# Reading a minibinder's interface with a sigma-70 factor

The target is an RNA polymerase sigma-70 factor from Chitinophaga, possibly a single domain of it: MSVRRTTEIGDTELFIGVQRSDMEAFSLLYHQYWHPLFSFANKLLRSYDDAQDIVQTVFLSIWERRDAIVIQQSIESYLHQAVRFQSLKKLESILSSPEQIDRIQEELLPAFNDILHRLQEQDLVKQLEKEISGLPPRTREIFLLSRQYKLSIAEIALKLGISEQTVKNQLHIALKALRHSIAVMLIIDLVTIP

The starting design is a 94-residue minibinder: MSKKERKKKIKELKKDLKKIEKALDILENENDFKKVYDILFEVVRDSKHDRVILVTAIILNIAKQGGKPGIKNHVTIGLKQLIKFLKRLIKELQ

Computed backbone of the complex, before any changes:
Amino acid sequence: MSVRRTTEIGDTELFIGVQRSDMEAFSLLYHQYWHPLFSFANKLLRSYDDAQDIVQTVFLSIWERRDAIVIQQSIESYLHQAVRFQSLKKLESILSSPEQIDRIQEELLPAFNDILHRLQEQDLVKQLEKEISGLPPRTREIFLLSRQYKLSIAEIALKLGISEQTVKNQLHIALKALRHSIAVMLIIDLVTIP
Amino acid sequence: MSKKERKKKIKELKKDLKKIEKALDILENENDFKKVYDILFEVVRDSKHDRVILVTAIILNIAKQGGKPGIKNHVTIGLKQLIKFLKRLIKELQ
Repeated sequence: MSVRRTTEIGDTELFIGVQRSDMEAFSLLYHQYWHPLFSFANKLLRSYDDAQDIVQTVFLSIWERRDAIVIQQSIESYLHQAVRFQSLKKLESILSSPEQIDRIQEELLPAFNDILHRLQEQDLVKQLEKEISGLPPRTREIFLLSRQYKLSIAEIALKLGISEQTVKNQLHIALKALRHSIAVMLIIDLVTIP
Repeated sequence: MSKKERKKKIKELKKDLKKIEKALDILENENDFKKVYDILFEVVRDSKHDRVILVTAIILNIAKQGGKPGIKNHVTIGLKQLIKFLKRLIKELQ
């Protein structure tokens, strides 16, 4: 293992090769950095597909703009900064979009009651209870059917005698009202893991 | 981890902690969400620690809502949790 890597040219020389349209240099650079960059993005986003898309987009951009990129420190630093910026922009978009928050809440759904029971932060519990009780009655009913009783949109629609689109709209309203409390619950989950 | 690497990591974490504590102080005493946002952005930009970056980014996104009802409470809880986390990490490395 180390013998092959000790005969490889340095990262700066690899990037110079990339600038000369050397596909082997590009392949070596991609394979060297794909896993650490993917791991960073996936840890931030908790989404294999989003992390993969970000890393792929960054490498595609490097290839397409190879003639114009000026590396001031190192290609490693450039790659990490590019992936960090794209990941943070995606995270900001996810946290600002009710549709994207559904994905995060589904990952938290098994833990929702567990987090609530373990939660020693009484101000957050009180805030969440207030927000749920402040939902319009139909919205609250639909939200509880979805999150507490784990009914699908179709099952809720059938149970309540309403369209699936109405159920989706009501869940959107509920999730938007609760989104910041859910984000704080995610924070607590992230900081309590050893 | 070597003693040198441990000391460097502690120094980095203490730098992050100082900024987060400053953000909480500004929020509680000045109620200035723009300053809180700017400090949190610096932490997201400059921190060397992935979980600190992730948690700070979540708090930063909440803080963008500014003076809307309940936002101060959410940001305050997030900052206090992050401070507790940073202090625990530093203690574990010492």

The site is largely helical. Binder helix 3 lies across target F40, L44 and L88 and a hydrophobic stretch that includes A183, I187 and L190. Helix 4 follows that stretch from target H180 to V191 and reaches the acidic E121 and D123, while helix 2 meets target R84.

All structures and outcomes here come from computation, not from experiment. Each trial applies one or more swaps to the incumbent, the best binder so far.

## The faces of helices 3 and 4

In trial 1, L54Y+I62T is predicted to be detrimental to binding relative to the start. Binder L54 originally rests on target L44, and binder I62 on target H180 and A183. The variant cannot be placed reliably, so crowding by tyrosine and loss of nonpolar surface with threonine are only possible explanations.

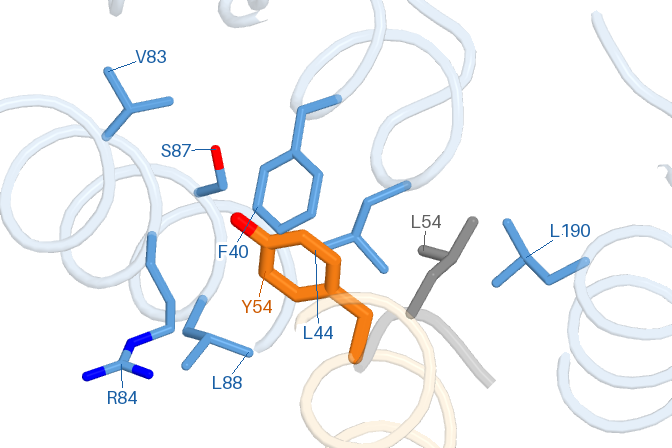
L54Y near target F40, L44, R84, L88 and L190, with the old side chain gray, the new one orange and target residues blue. In every panel, a dashed line is a polar contact in that particular model; only those that persist from model to model count as bonds in the text.

In trial 2, V55F+I77N makes predicted binding much weaker. Binder V55 sits against target I187, L190 and V191, while binder I77 spans target E121, D123, L124 and V184. No dependable bound model emerges. The ring may be too bulky, or asparagine too polar to replace isoleucine.

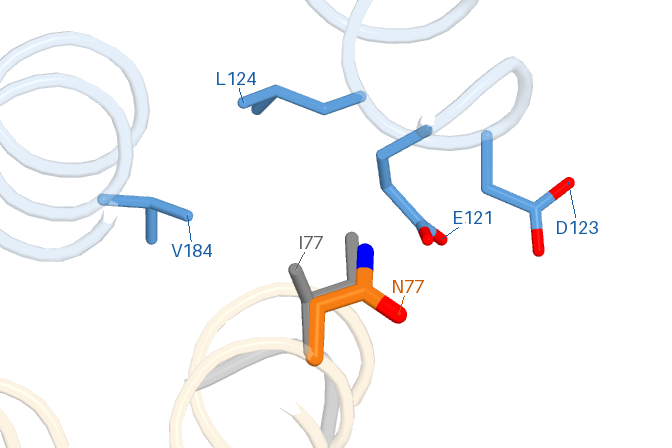
I77N, laid onto the earlier design's pose, with target E121, D123, L124 and V184.

In trial 3, G78V+F85W yields a binder expected to grip the target far less firmly than the incumbent. Binder G78 only grazes target I187, and binder F85 covers target V191. Both swaps add bulk to helix 4, which may overfill the space, but the variant's placement is too uncertain to show this.

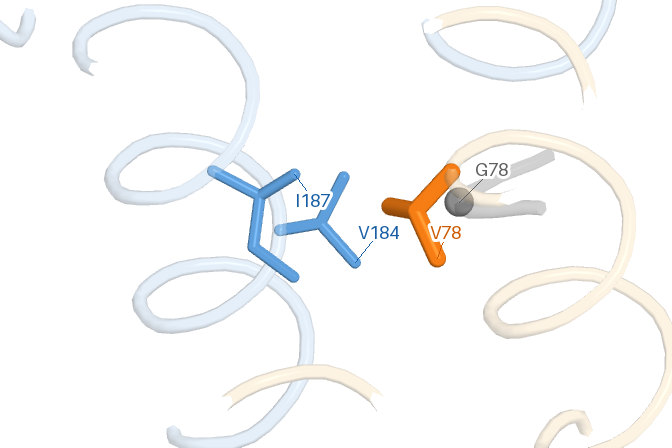
G78V beside target V184 and I187.

For trial 4, G78A, the computed binding outlook is positive, and the variant becomes the incumbent. Alanine grazes target I187 just as glycine does, so the contacts do not explain the gain. Alanine favors helices more than glycine and may steady helix 4 while adding little bulk.

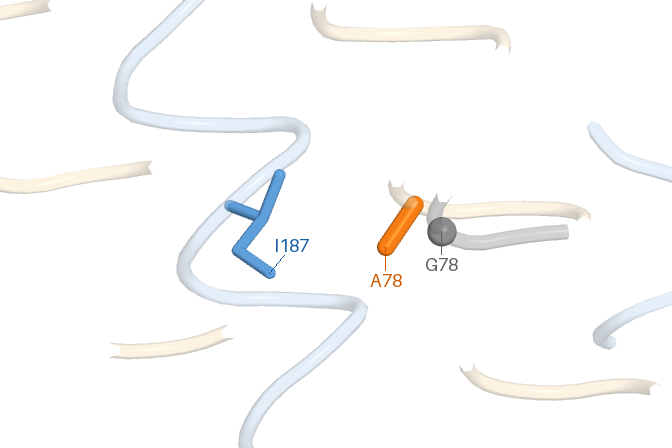
G78A beside target I187.

## Where helix 2 meets helix 3

Trial 5 concerns L54K: predicted binding worsens. Leucine lies against target K43 and L44, whereas lysine touches target L44 and L190 and brings its positive charge near target R46. Binder H74 also loses its packing against target S181. Repulsion and the cost of partly burying a charge are plausible causes.

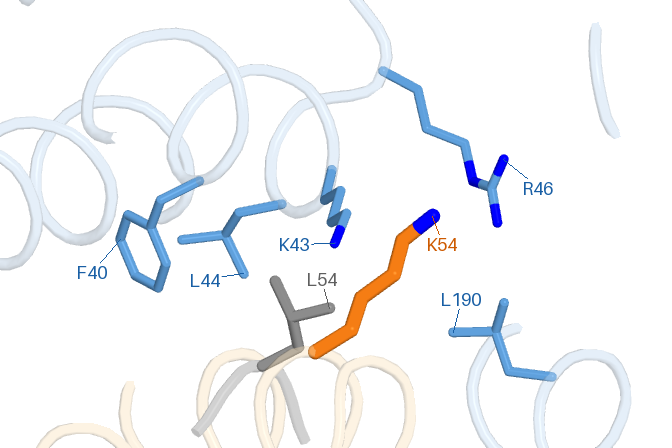
L54K among target F40, K43, L44, R46 and L190.

The trial 6 binder, with D46N+D50E, is a much stronger predicted hit and becomes the incumbent. Binder D50 hardly reaches target F40, but the longer glutamate forms a salt bridge with target K43. Binder position 46 only brushes target R84 before and after. Binder A57 and L60 gain contact with target L44 and L88, respectively. Neither swap can take the credit alone.

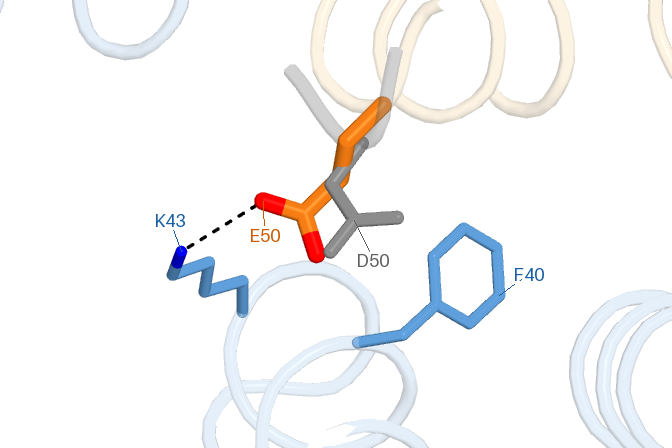
D50E with target F40 and K43.

In trial 7, R45P+L54G is expected to be severely detrimental to binding. The backbone of binder R45 hydrogen-bonds to target Q81 and R84, and binder L54 nestles among target F40, K43, L44 and L190. Neither replacement keeps a stable contact, and the binder shifts. Proline may distort helix 2, while glycine removes a well-packed side chain.

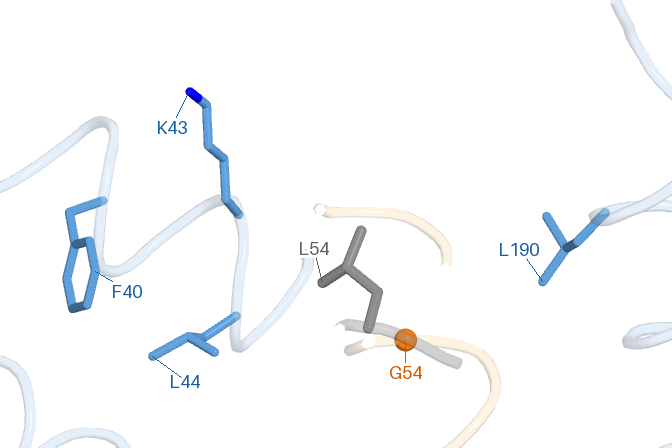
L54G among target F40, K43, L44 and L190.

## The polar contacts

In trial 8, E50D+Q81L leaves predicted binding about the same, so the incumbent stays. Binder position 50 trades its salt bridge with target K43 for contact with target F40. Leucine at binder 81 gives up a hydrogen bond to target E121 but touches target I187 as well as I188. Added packing may offset the polar losses.

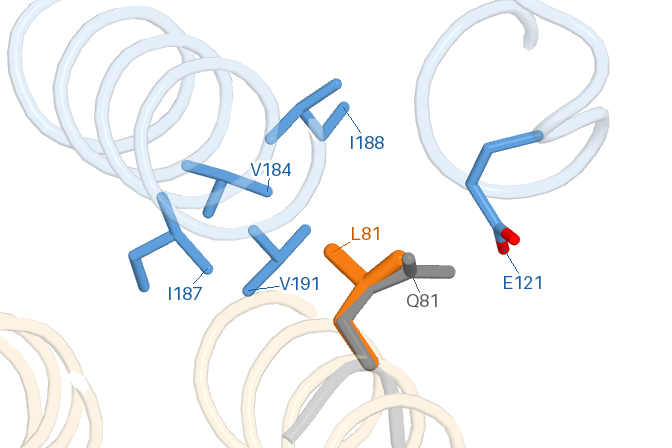
Q81L near target E121, V184, I187, I188 and V191.

In trial 9, E50A+K64G+K84R yields a binder modelled to grip far less firmly. Alanine touches target F40 but cannot pair with target K43, and glycine gives up the salt bridge to target E92. Binder position 84 loses only a faint contact with target E121. The missing charge pairs, or a more flexible helix 3, could be responsible.

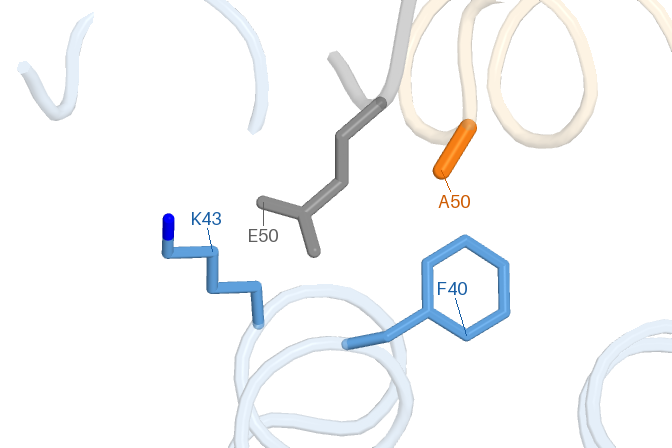
E50A with target F40 and K43.

For trial 10, Q65E, the predicted outlook is neutral, and the swap is not kept. Glutamine leans on target H180, while glutamate hydrogen-bonds to it and forms a salt bridge with target R179. Binder H74, however, loses a hydrogen bond to the backbone of target S181. New polar bonds may merely repay that loss and the cost of shedding water.

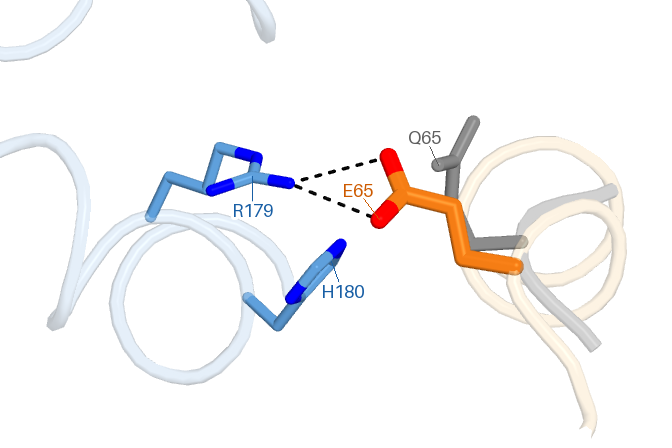
Q65E with target R179 and H180.

Trial 11 examines R45K+R51K+L54K: modelled binding worsens sharply. Binder position 45 keeps its backbone hydrogen bond to target R84 but loses the one to target Q81. Binder K51, like arginine, bonds to the backbone of target L190 and I193. Binder K54 retains only target L44, and its earlier result alone makes it a likely contributor.

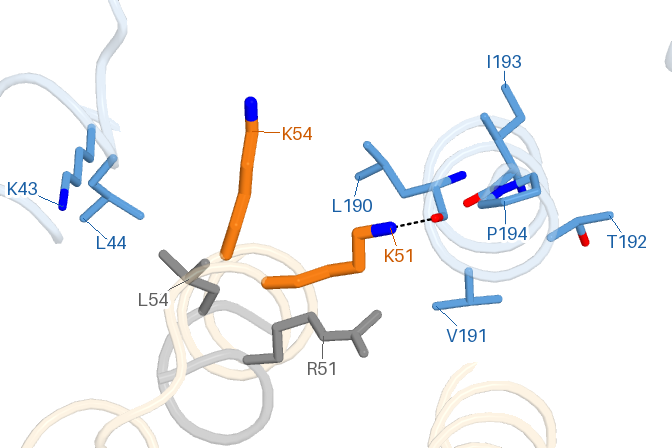
L54K and R51K near target K43, L44 and L190 through P194.

The trial 12 binder, with H74Y+Q81K, is a much weaker predicted hit than the incumbent. Tyrosine keeps histidine's hydrogen bonds to the side chains of target E131 and S181 and adds contact with target L124, but misses the S181 backbone. Binder K81 stays on target I188 without glutamine's bond to target E121. The distant salt bridge from binder E50 to target K43 also disappears, suggesting a wider change in fit.

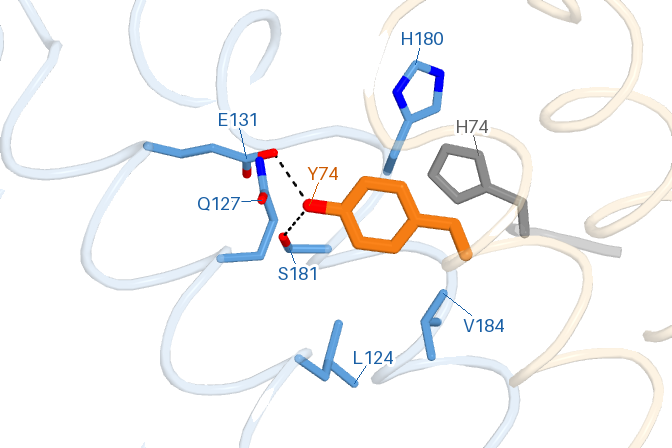
H74Y among target L124, Q127, E131, H180, S181 and V184.

## Helix 3 and its flanks

In trial 13, E50A+V55K is predicted to be highly detrimental to binding. Alanine removes the charge that pairs with target K43, and lysine replaces a valine lodged against target I187, L190 and V191. A charge probably suits that hydrophobic patch poorly, though there is no trustworthy model of the new contacts.

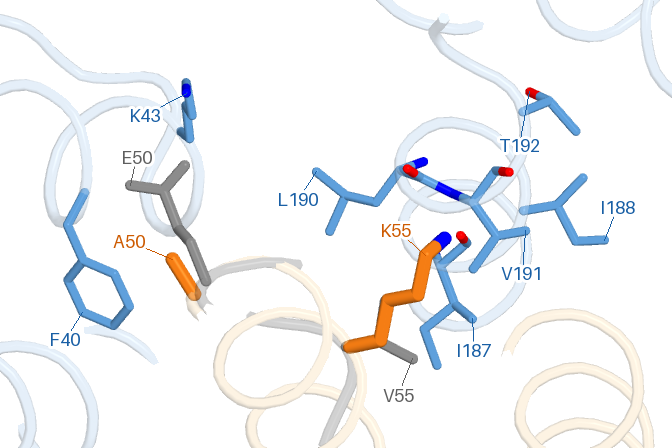
V55K and E50A, laid onto the earlier design's pose, near target F40, K43, I187, L190 and V191.

In trial 14, F41L makes computed binding essentially no different, and the incumbent remains. Binder F41 only skims target L88, and leucine finds no lasting partner. There appears to be little to lose here in this design.

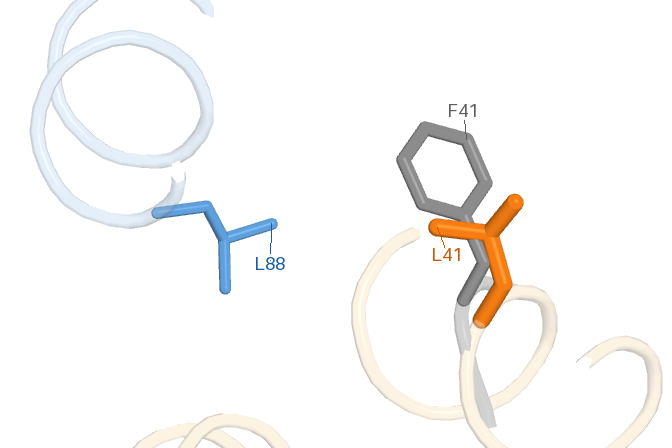
F41L near target L88.

In trial 15, R51K+L54K yields a binder expected to hold the target far less firmly. Binder K51 again preserves the bonds to the backbone of target L190 and I193. Binder K54 leaves the pocket around target L44 for target L91, and binder E50 loses its salt bridge. Lysine again seems ill suited to that pocket, although R51K may add to the cost.

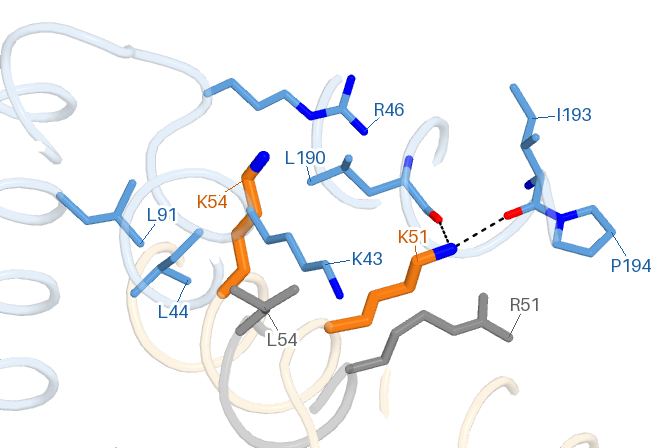
L54K and R51K near target K43, L44, R46, L91, L190, I193 and P194.

For trial 16, E50D+L54M+N61V, the modelled outlook is positive, and the variant becomes the incumbent. Binder D50 rests on target F40, with no salt bridge to target K43. Methionine keeps leucine's partners, target F40, K43, L44 and L190. Valine keeps asparagine's contacts with target L91, E92 and L95, minus a hydrogen bond to the E92 backbone. Better nonpolar fit may outweigh the polar losses, but no single swap is isolated.

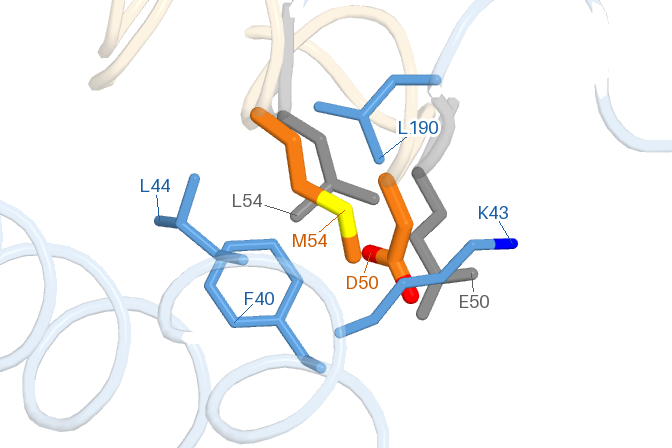
L54M and E50D with target F40, K43, L44 and L190.

Trial 17 turns to V61K+I62V: predicted binding falls steeply. Lysine gains a salt bridge with target E92 and touches target L88, but abandons target L91 and L95. The shorter binder V62 keeps target H180 and loses A183, and helix 2 loses contact with target F85. The new charge pair apparently cannot replace the lost packing.

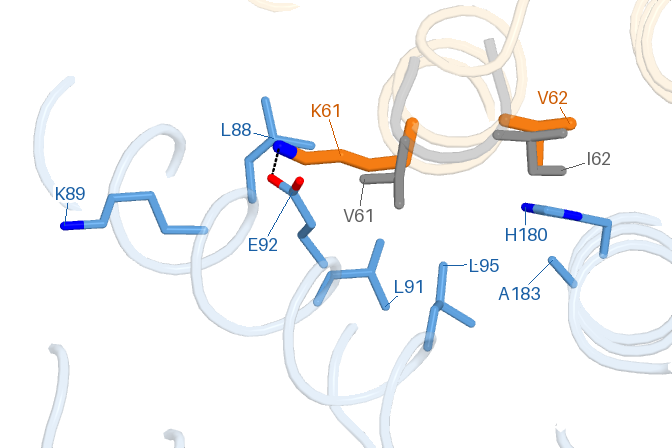
V61K and I62V near target L88, L91, E92, L95, H180 and A183.

The trial 18 binder, with D50E+I77R+R88K, is a weaker predicted hit than the incumbent. This time binder E50 stays on target F40 without forming a salt bridge. Binder R77 touches target L124 instead of E121 and D123, and binder K88 loses arginine's hydrogen bond to the backbone of target V191. Binder H74 also loses its bond to target S181, suggesting that helix 4 sits less well.

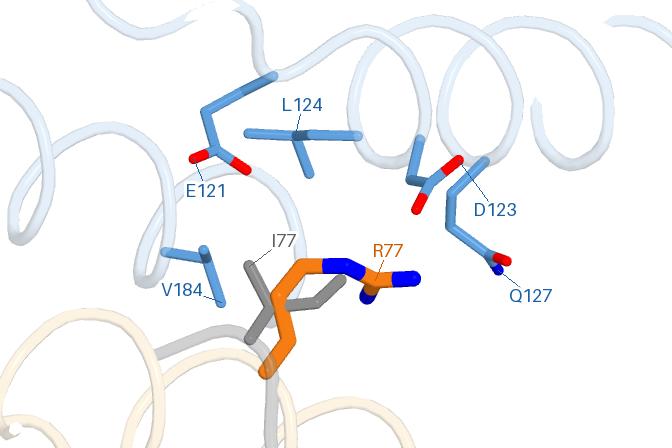
I77R among target E121, D123, L124, Q127 and V184.

## The whole interface

The best design is the trial 16 variant, predicted to bind far better than the start. It carries D46N+L54M+N61V+G78A, with position 50 back at its original aspartate.

Its sequence is: MSKKERKKKIKELKKDLKKIEKALDILENENDFKKVYDILFEVVRNSKHDRVIMVTAIILVIAKQGGKPGIKNHVTIALKQLIKFLKRLIKELQ

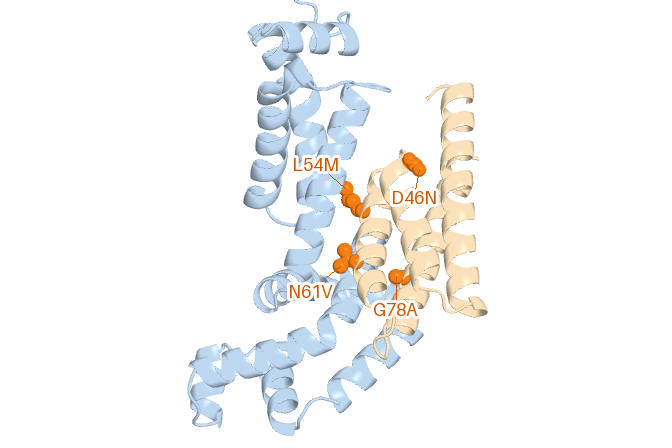
The final complex, with the target pale blue, the binder pale orange and side chains that differ from the start as orange spheres.

The predictions favor a hydrophobic face on binder helix 3. Position 54 suits methionine or leucine against target F40, L44 and L190. Binder V55, I58 and I62 cover the target stretch from H180 to L190, and binder V61 meets target L91 and L95. On helix 4, the predictions favor alanine over glycine at 78, and the best design retains I77 and F85.

Polar contacts frame this core. The backbone of binder V44 and R45 bonds to target R84, and binder R51 and R88 bond to the target backbone near its C-terminus. Binder K64 pairs with target E92, and binder H74 with target E131 and S181. Either acidic residue can serve at binder 50.

The clearest thing to avoid is lysine at binder 54. Combined swaps, where blame is shared, also argue against aromatic rings at 54 or 55, lysine at 55 or 61, smaller residues at 62, polar residues at 77, and new glycine or proline in the contacting helices. Overall, the predictions favor preserving nonpolar packing over adding a salt bridge at its expense.